The surface this binder covers on its target, a GYD family protein, is mostly one helix, whose exposed face carries methionine, leucine and isoleucine side chains among charged ones. A strand and the end of another helix border it. The binder is a 79-residue minibinder with an N-terminal loop and three helices.

Target sequence: MLTFILLGRLTSLALEQAREFKERDRRAAKIIKDAGGNLVSLYYTYGQYDFVAIIEAPSQDVMTMILIEIGRFSTVCSETLMAMPPDQLYQIIENFPEHER

Starting binder sequence: SNGFDELDFDNLEQLQAGAQVIRNLLAEFRRAIDGGEEPKPYWRAAFARYRKNPAAFERLMQEALDFLAEKMAEVRRRQ

Backbone model:
């Protein structure tokens, strides 16, 4: 399982459909689950982005399919970050040369 | 991987890469249905969803390719 952070913005069309947000989120969660992933968290936010989602998926290719399927029915734009748990980063760092700055 | 996006709907090269992922998935699905080959482990859940209705999966994948083609056309018009 890989972890992805989705940084999203709602288009003006999506904002006009505000009553549909709950059902859209349920449909997105189902698409993710049917692909073998998991919607870990979803937060609507203030500022530059309108939402942040944490998604687990078994590979980048599966995450790509998830993003395409969500994009077909949702009027959102997003950036996706591949993420790692902190312990995974600590293990990577333990293999670095000692002359770090 | 350094944690960057795999698919940005405003990036032509990433859209093309996404379309190739969908084509490869569709080819793997057809081999599994027609040839009885097991899919890669990370596709197993998606294929289990559609094994009783392969036409629905093929339609879904074609619709994804059509959507990506439209997005690529939008990006090209802005260039």
């Amino acid at each position: 399982m890989l972890t992805f952070i989705l940084l999203g913005r709602l288009t003006s069309l999506a904002l006009e459909q505000a009553r549909e947000f709950k059902e859209r989120d349920r449909r997105a969660a189902k698409i993710i689950k049917d692909a073998g992933g998991n919607l870990v968290s979803l937060y609507y936010t203030y500022g530059q982005y309108d939402f942040v989602a944490i998604i687990e998926a078994p590979s980048q290719d599966v995450m790509t399919m998830i993003l395409i399927e969500i994009g077909r029915f949702s009027t959102v734009c997003s950036e996706t970050l591949m993420a790692m748990p902190p312990d995974q980063l600590y293990q990577i760092i333990e293999n670095f040369p000692e002359h770090e700055r | 991987s350094n944690g960057f996006d795999e698919l940005d709907f405003d990036n032509l090269e990433q859209l093309q890469a996404g379309a190739q992922v969908i084509r490869n998935l569709l080819a793997e699905f057809r081999r599994a249905i027609d040839g009885g080959e097991e899919p890669k482990p990370y596709w197993r859940a998606a294929f289990a969803r559609y094994r009783k209705n392969p036409a629905a999966f093929e339609r879904l994948m074609q619709e994804a390719l059509d959507f990506l083609a439209e997005k690529m056309a939008e990006v090209r018009r802005r260039q």

Every structure here is predicted, and every verdict on binding is computed from those structures, not measured. Each trial makes one or two swaps in the template, meaning the best design so far, which at first is the starting binder.

## Trial 1: Val21Tyr

Val21, in the binder's first helix, rests against target Asp61 and Thr64. Val21Tyr exchanges its small branched side chain for a large aromatic one. The modelled interface deteriorates, and the template stays. The variant cannot be placed on the target with confidence, perhaps because tyrosine needs more room than the two helices leave.

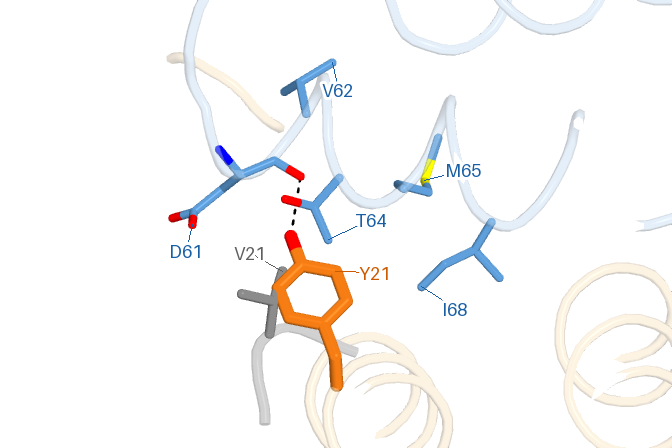
Val21Tyr near target Asp61, Thr64 and Met65, with the old side chain gray, the new one orange and target residues blue. Only one of the repeated predictions is pictured each time, with dashes for its possible hydrogen bonds; the text follows the consensus of the predictions, so the two can differ.

## Trial 2: Val21Leu and Met61Asp

Val21Leu lengthens the side chain facing target Asp61 and Thr64. Met61Asp, in the binder's third helix, replaces a methionine that grazes target Met65 and Glu69. The pair is computed to be unfavorable and is dropped. No reliable pose emerges. Leucine may crowd the site, or the new aspartate may repel target Glu69.

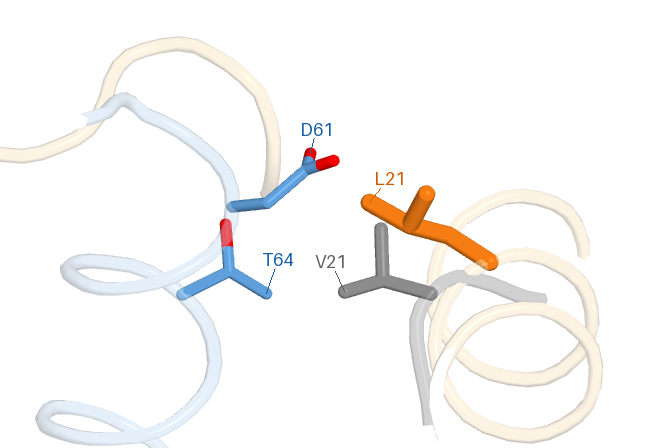
Val21Leu, laid onto the template's pose, beside target Asp61 and Thr64.

## Trial 3: Arg49Lys and Phe67Leu

Binder Arg49, in the second helix, forms a salt bridge with target Asp34 but also sits near the like charge of target Lys30. Binder Phe67, in the third, lies on target Gly71 and Arg72. With Arg49Lys and Phe67Leu, the modelled interface deteriorates, so neither is kept. The binder's placement becomes uncertain. Glycine leaves an open patch of backbone that a flat ring may cover better than leucine, though the lysine could also contribute.

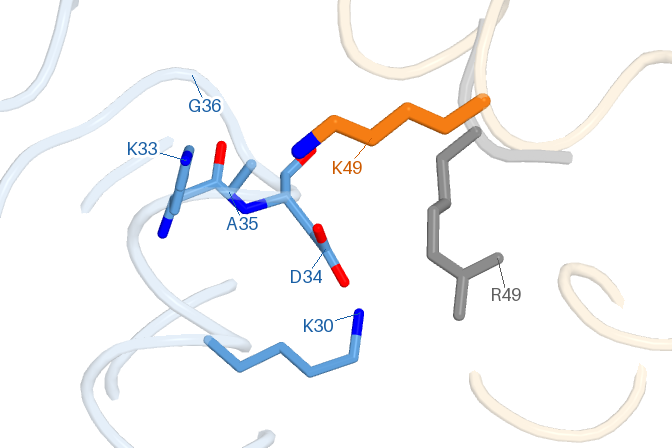
Arg49Lys, laid onto the template's pose, near target Lys30 and Asp34.

## Trial 4: Glu63Asp and Leu68Thr

Both swaps fall in the binder's third helix. Glu63Asp shortens the acid that pairs with target Arg72, and Leu68Thr makes a neighbor of target Ile68 smaller and more polar. This combination is computed to be unfavorable, leaving the template as it is. Without a trustworthy pose, shorter reach toward the arginine and poorer hydrophobic cover are both only possibilities.

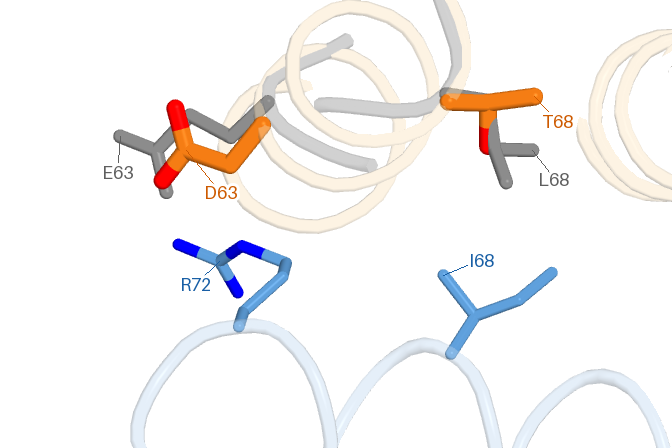
Glu63Asp and Leu68Thr, laid onto the template's pose, with target Ile68 and Arg72.

## Trial 5: Ser1Thr and Leu68Met

Ser1Thr alters the binder's first residue, which just brushes target Gln60, while Leu68Met changes the leucine against target Ile68. The modelled interface deteriorates and both are discarded. The prediction settles on no clear arrangement. Methionine is hydrophobic but more flexible than leucine and may fit less snugly, although its effect is not isolated.

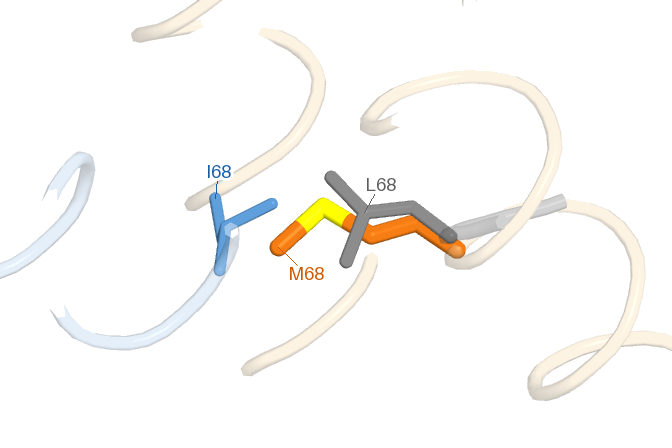
Leu68Met, laid onto the template's pose, against target Ile68.

## Trial 6: Trp43Lys and Arg49Lys

In the binder's second helix, Trp43 spreads over target Asp61, Val62 and Met65, and Arg49 pairs with target Asp34. Trp43Lys with Arg49Lys is computed to be unfavorable, and the template holds. No dependable complex is predicted. One plausible cost is trading a rigid ring for a flexible, charged chain beside nonpolar target residues.

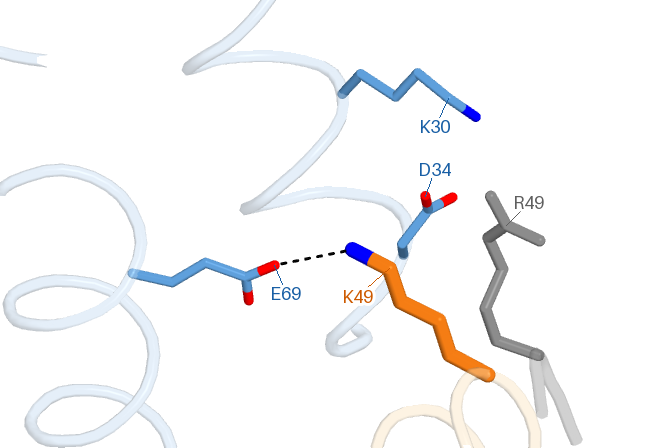
Arg49Lys with target Lys30, Asp34 and Glu69.

## Trial 7: Ala45Glu and Leu60Ile

Ala45Glu adds an acid where the binder's second helix skims target Asp34 and Gly36. Leu60Ile reshapes a third-helix residue that leans on target Glu69. Together they make the modelled interface deteriorate, and neither carries forward. The pose is too uncertain to read. Glutamate might repel target Asp34, and isoleucine, which branches close to the backbone, generally suits helices less well than leucine.

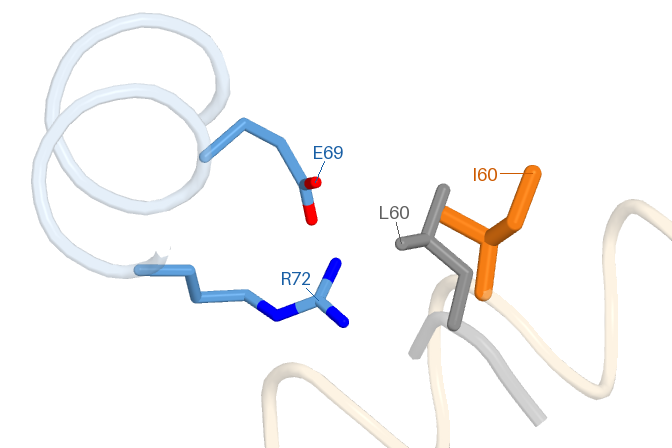
Leu60Ile near target Glu69 and Arg72.

## Trial 8: Val21His

Val21His puts a polar ring in place of the binder valine touching target Asp61 and Thr64. The swap is computed to be unfavorable, so valine remains. Again the binder finds no convincing position. Tyrosine, leucine and histidine are all larger than valine, which suggests that space here is tight.

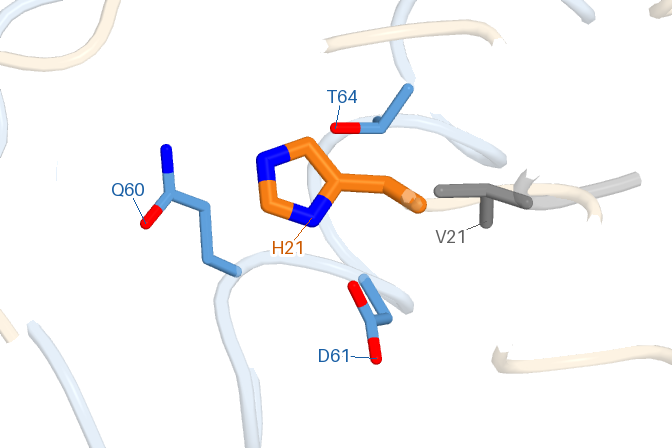
Val21His beside target Gln60, Asp61 and Thr64.

## Trial 9: Phe4Trp and Phe67Val

Phe4Trp enlarges a binder loop residue that scarcely reaches target Thr80, and Phe67Val removes the ring lying over target Gly71 and Arg72. The modelled interface deteriorates; the template is unchanged. No pose is firm enough to show why, but valine may cover too little of the target helix, or tryptophan may sit awkwardly by the strand.

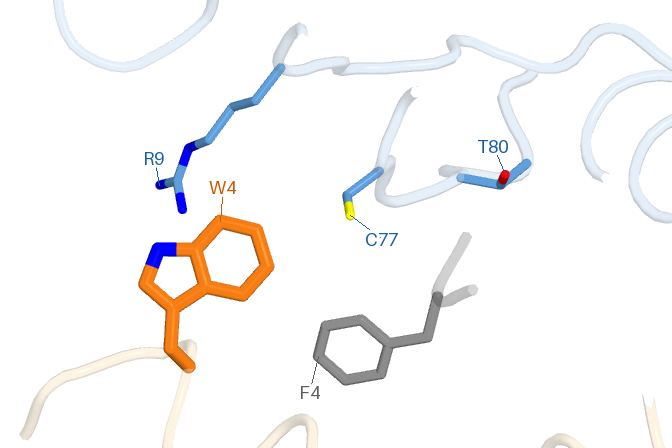
Phe4Trp, laid onto the template's pose, near target Arg9, Cys77 and Thr80.

## Trial 10: Asp5Val

Asp5, in the binder's N-terminal loop, makes only glancing contact with target Glu79 and Thr80. Asp5Val trades its charge for a small hydrophobic side chain. The modelled interface improves, and this variant becomes the template.

Val5 nestles against target Gln60, Met63 and Thr64. Binder Phe4 now meets target Leu81, and binder Arg49 is no longer close to target Lys30. The likely reason is that valine can be buried where aspartate would pay heavily for shedding water, letting the loop settle between the target's helix and strand.

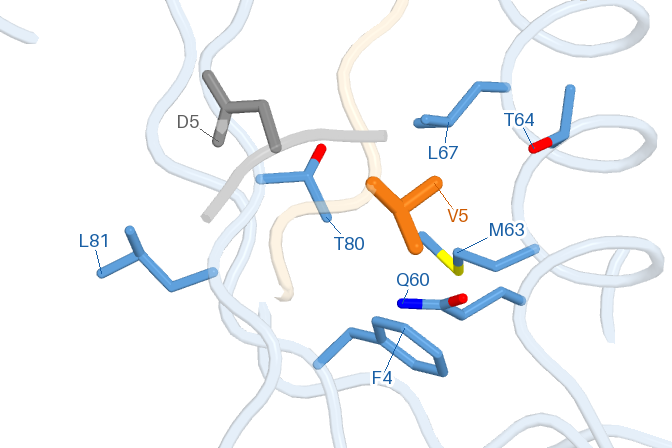
Asp5Val among target Phe4, Gln60, Met63, Thr64 and Thr80.

## Trial 11: Glu6Asn

Next along the binder loop, Glu6 lightly touches target Thr80, and Glu6Asn makes it shorter and neutral. The modelled interface is about as good as before, so the template keeps glutamate. Asn6 contacts target Glu79 and hydrogen-bonds to the backbone of target Thr80, while binder Trp43 picks up contact with target Asp61. These additions do not explain the level result.

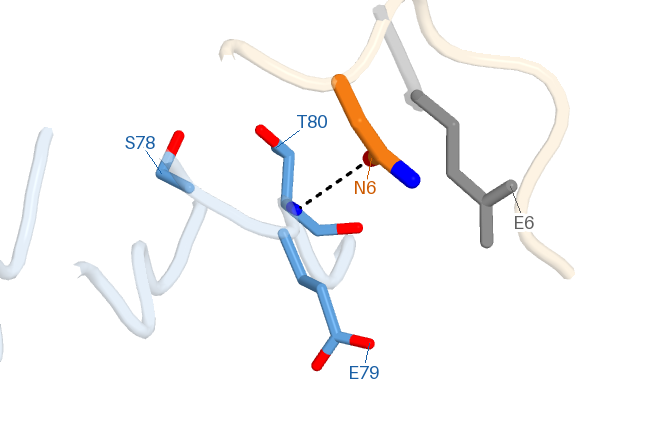
Glu6Asn alongside target Ser78, Glu79 and Thr80.

## Trial 12: Phe67Tyr and Leu68Met

Phe67Tyr adds a hydroxyl to the binder ring on target Gly71 and Arg72, and Leu68Met alters the side chain facing target Ile68. Computed to be unfavorable, the pair is set aside. Both residues keep their partners, and Tyr67 even hydrogen-bonds to the backbone of target Gly71. The contacts give no clear reason, but they show that an extra hydrogen bond does not guarantee a better prediction.

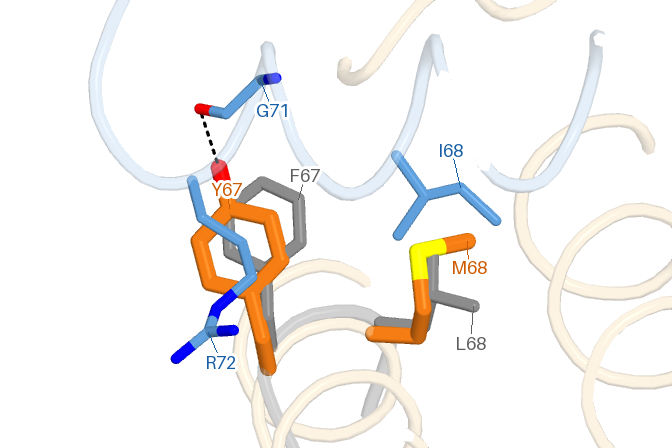
Phe67Tyr and Leu68Met against target Ile68, Gly71 and Arg72.

## Trial 13: Ile22Arg and Arg49Glu

Ile22Arg puts a charge where the binder's first helix presses on target Met65 and Ile68. Arg49Glu reverses the charge paired with target Asp34. The modelled interface deteriorates sharply, and the template stands. No credible pose remains. Arginine probably disrupts a hydrophobic patch, and glutamate may add repulsion from the target aspartate, but their shares cannot be separated.

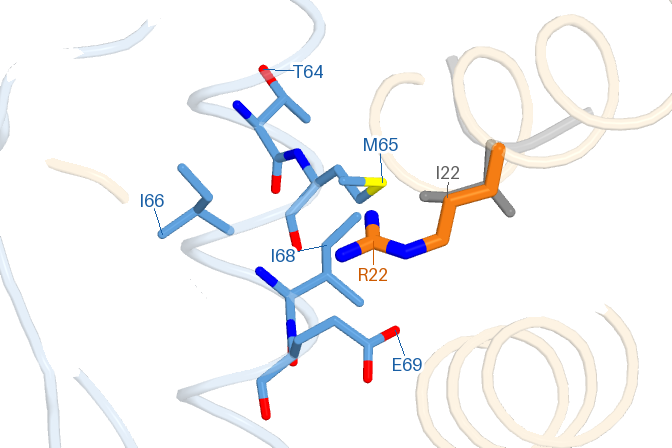
Ile22Arg, laid onto the template's pose, near target Met65, Ile68 and Glu69.

## Trial 14: Tyr42Glu and Ala64Leu

Binder Tyr42, in the second helix, rests on target Pro58 and Ser59, while binder Ala64, in the third, hardly reaches target Ile68 and Glu69. Tyr42Glu with Ala64Leu is computed to be favorable, and both join Val5 in the template.

Glu42 keeps the tyrosine's partners, and Leu64 fits against target Ile68, Glu69 and Arg72. Elsewhere, binder Trp43 gains contact with target Asp61, binder Leu60 leaves target Glu69, and binder Arg49 again nears target Lys30. Leucine filling a gap is an appealing explanation, though the glutamate may matter too.

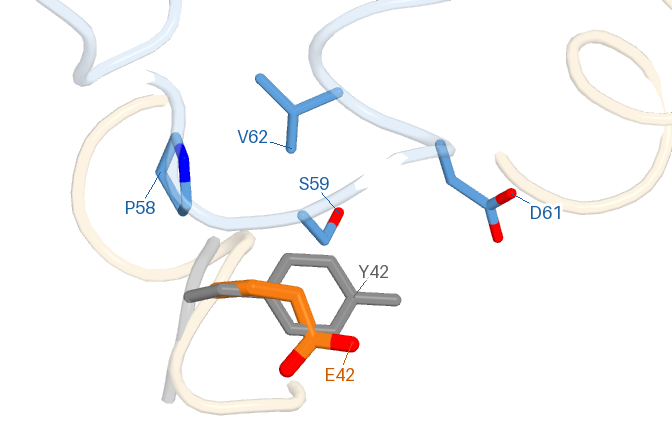
Tyr42Glu by target Pro58, Ser59, Asp61 and Val62.

## Trial 15: Trp43His and Arg49Pro

Trp43His shrinks the binder ring covering target Asp61, Val62 and Met65. Arg49Pro removes the arginine that bridges to target Asp34 and lies near target Lys30. The modelled interface improves, so the template takes both swaps.

His43 retains only target Asp61, Pro49 merely grazes target Asp34, and binder Leu60 returns to target Glu69. Relief of repulsion from the target lysine may help, but the contacts do not fully explain the gain. In this setting, neither the tryptophan nor the salt bridge appears essential.

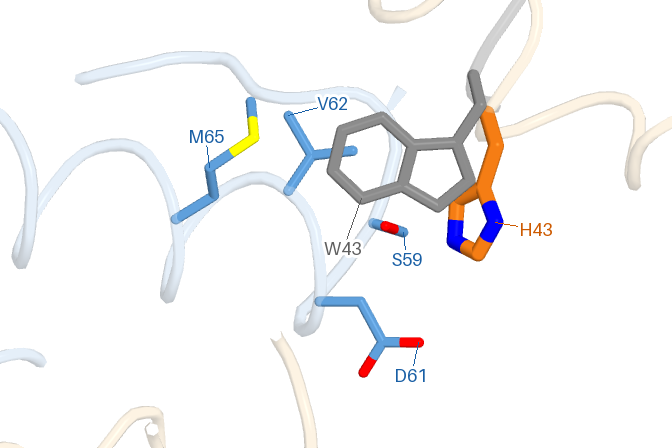
Trp43His with target Ser59, Asp61, Val62 and Met65.

## Trial 16: Val5Asn and Leu64Trp

Binder Val5 now sits among target Phe4, Gln60, Met63, Thr64 and Thr80, and Val5Asn makes it polar. Leu64Trp enlarges the binder residue on target Ile68, Glu69 and Arg72. The result is computed to be strongly unfavorable and is not kept.

Asn5 retains only a faint contact with target Thr80. Trp64 adds target Met65 and a hydrogen bond to target Glu69, but among other shifts, binder Ile22 and Leu60 lose those same respective partners. Losing the loop's hydrophobic anchor probably costs much, and tryptophan may also displace its neighbors.

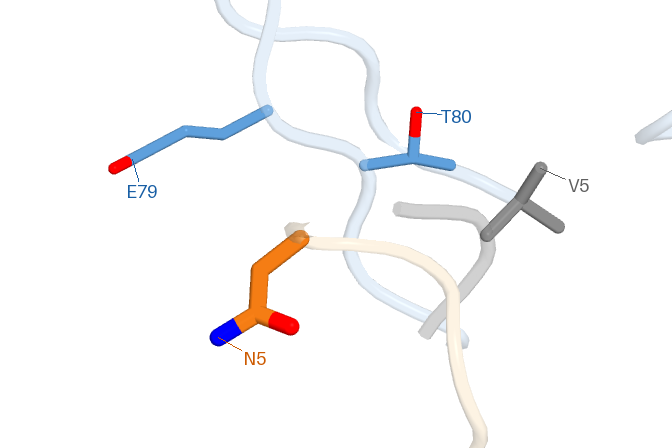
Val5Asn near target Glu79 and Thr80, with the template binder laid onto the variant's pose.

## Trial 17: Phe67Val and Leu68Tyr

In the template, binder Phe67 covers target Ile68, Gly71 and Arg72, and binder Leu68 also meets that isoleucine. Under Phe67Val and Leu68Tyr, the modelled interface deteriorates greatly, and both are dropped. Val67 reaches only target Arg72, while Tyr68 stays on target Ile68. Binder Val5 also loses target Phe4 and Gln60, suggesting that altered packing in the third helix unsettles the loop.

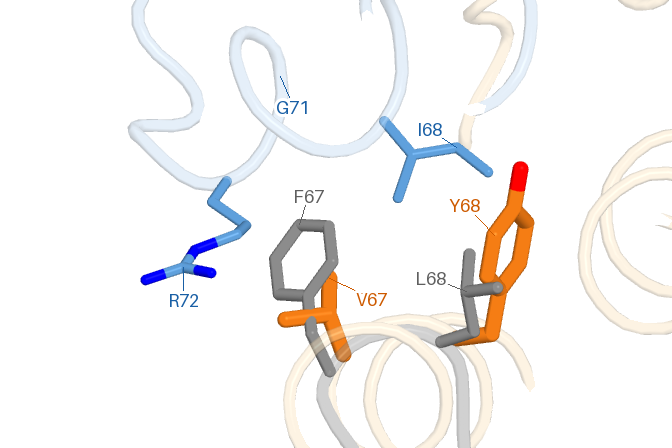
Phe67Val and Leu68Tyr facing target Ile68, Gly71 and Arg72.

## Trial 18: Gly18Ala

Gly18Ala adds a methyl group to the binder's first helix, where glycine has marginal contact with target Thr64 and Ile68. The swap is computed to be roughly neutral, and the template keeps glycine. Alanine touches the same residues just as lightly, although binder His43 gains a hydrogen bond to target Asp61. The methyl seems to be tolerated without adding useful packing.

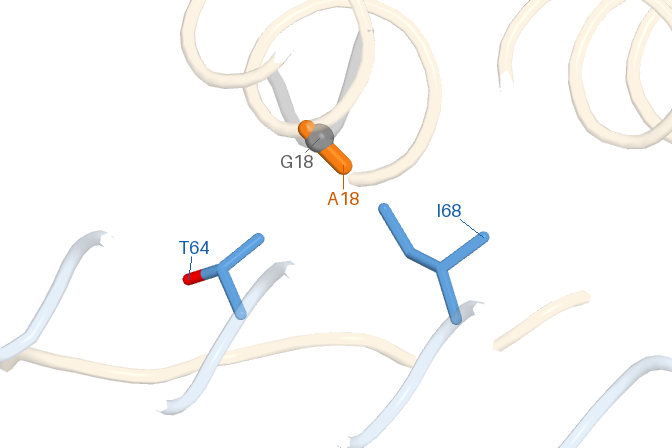
Gly18Ala near target Thr64 and Ile68.

## The resulting design

The best design overall is the template from trial 15, carrying Asp5Val, Tyr42Glu, Trp43His, Arg49Pro and Ala64Leu. Its modelled interface is greatly improved over the start and is predicted with confidence.

Final binder sequence: SNGFVELDFDNLEQLQAGAQVIRNLLAEFRRAIDGGEEPKPEHRAAFAPYRKNPAAFERLMQELLDFLAEKMAEVRRRQ

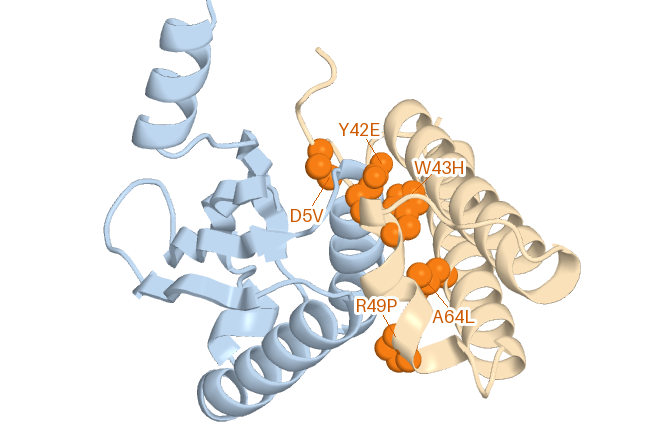
The whole final complex, with the target pale blue, the binder pale orange and side chains that differ from the start as orange spheres.

The predictions favor a binder that surrounds target Met65 and Ile68 with well-fitted hydrophobic side chains, supplied here by binder Leu7, Ile22, Leu25, Met61, Leu64, Phe67 and Leu68. They also favor a small hydrophobic residue at binder position 5, tucked between the target's helix and strand, and a compact one at position 21, against target Asp61 and Thr64. Valine serves at both, and single swaps support both preferences.

Paired swaps suggest, less firmly, leucine at binder positions 64 and 68, phenylalanine at 67 over target Gly71, and glutamate at 63 to reach target Arg72. The binder's second helix accepts some substantial changes, including Glu42, His43 and Pro49.

The predictions argue against aspartate or asparagine at binder position 5, bulky rings at 21 and, more tentatively, a charge at 22 or loss of the ring at 67. On this surface they favor preserving snug nonpolar packing over adding hydrogen bonds.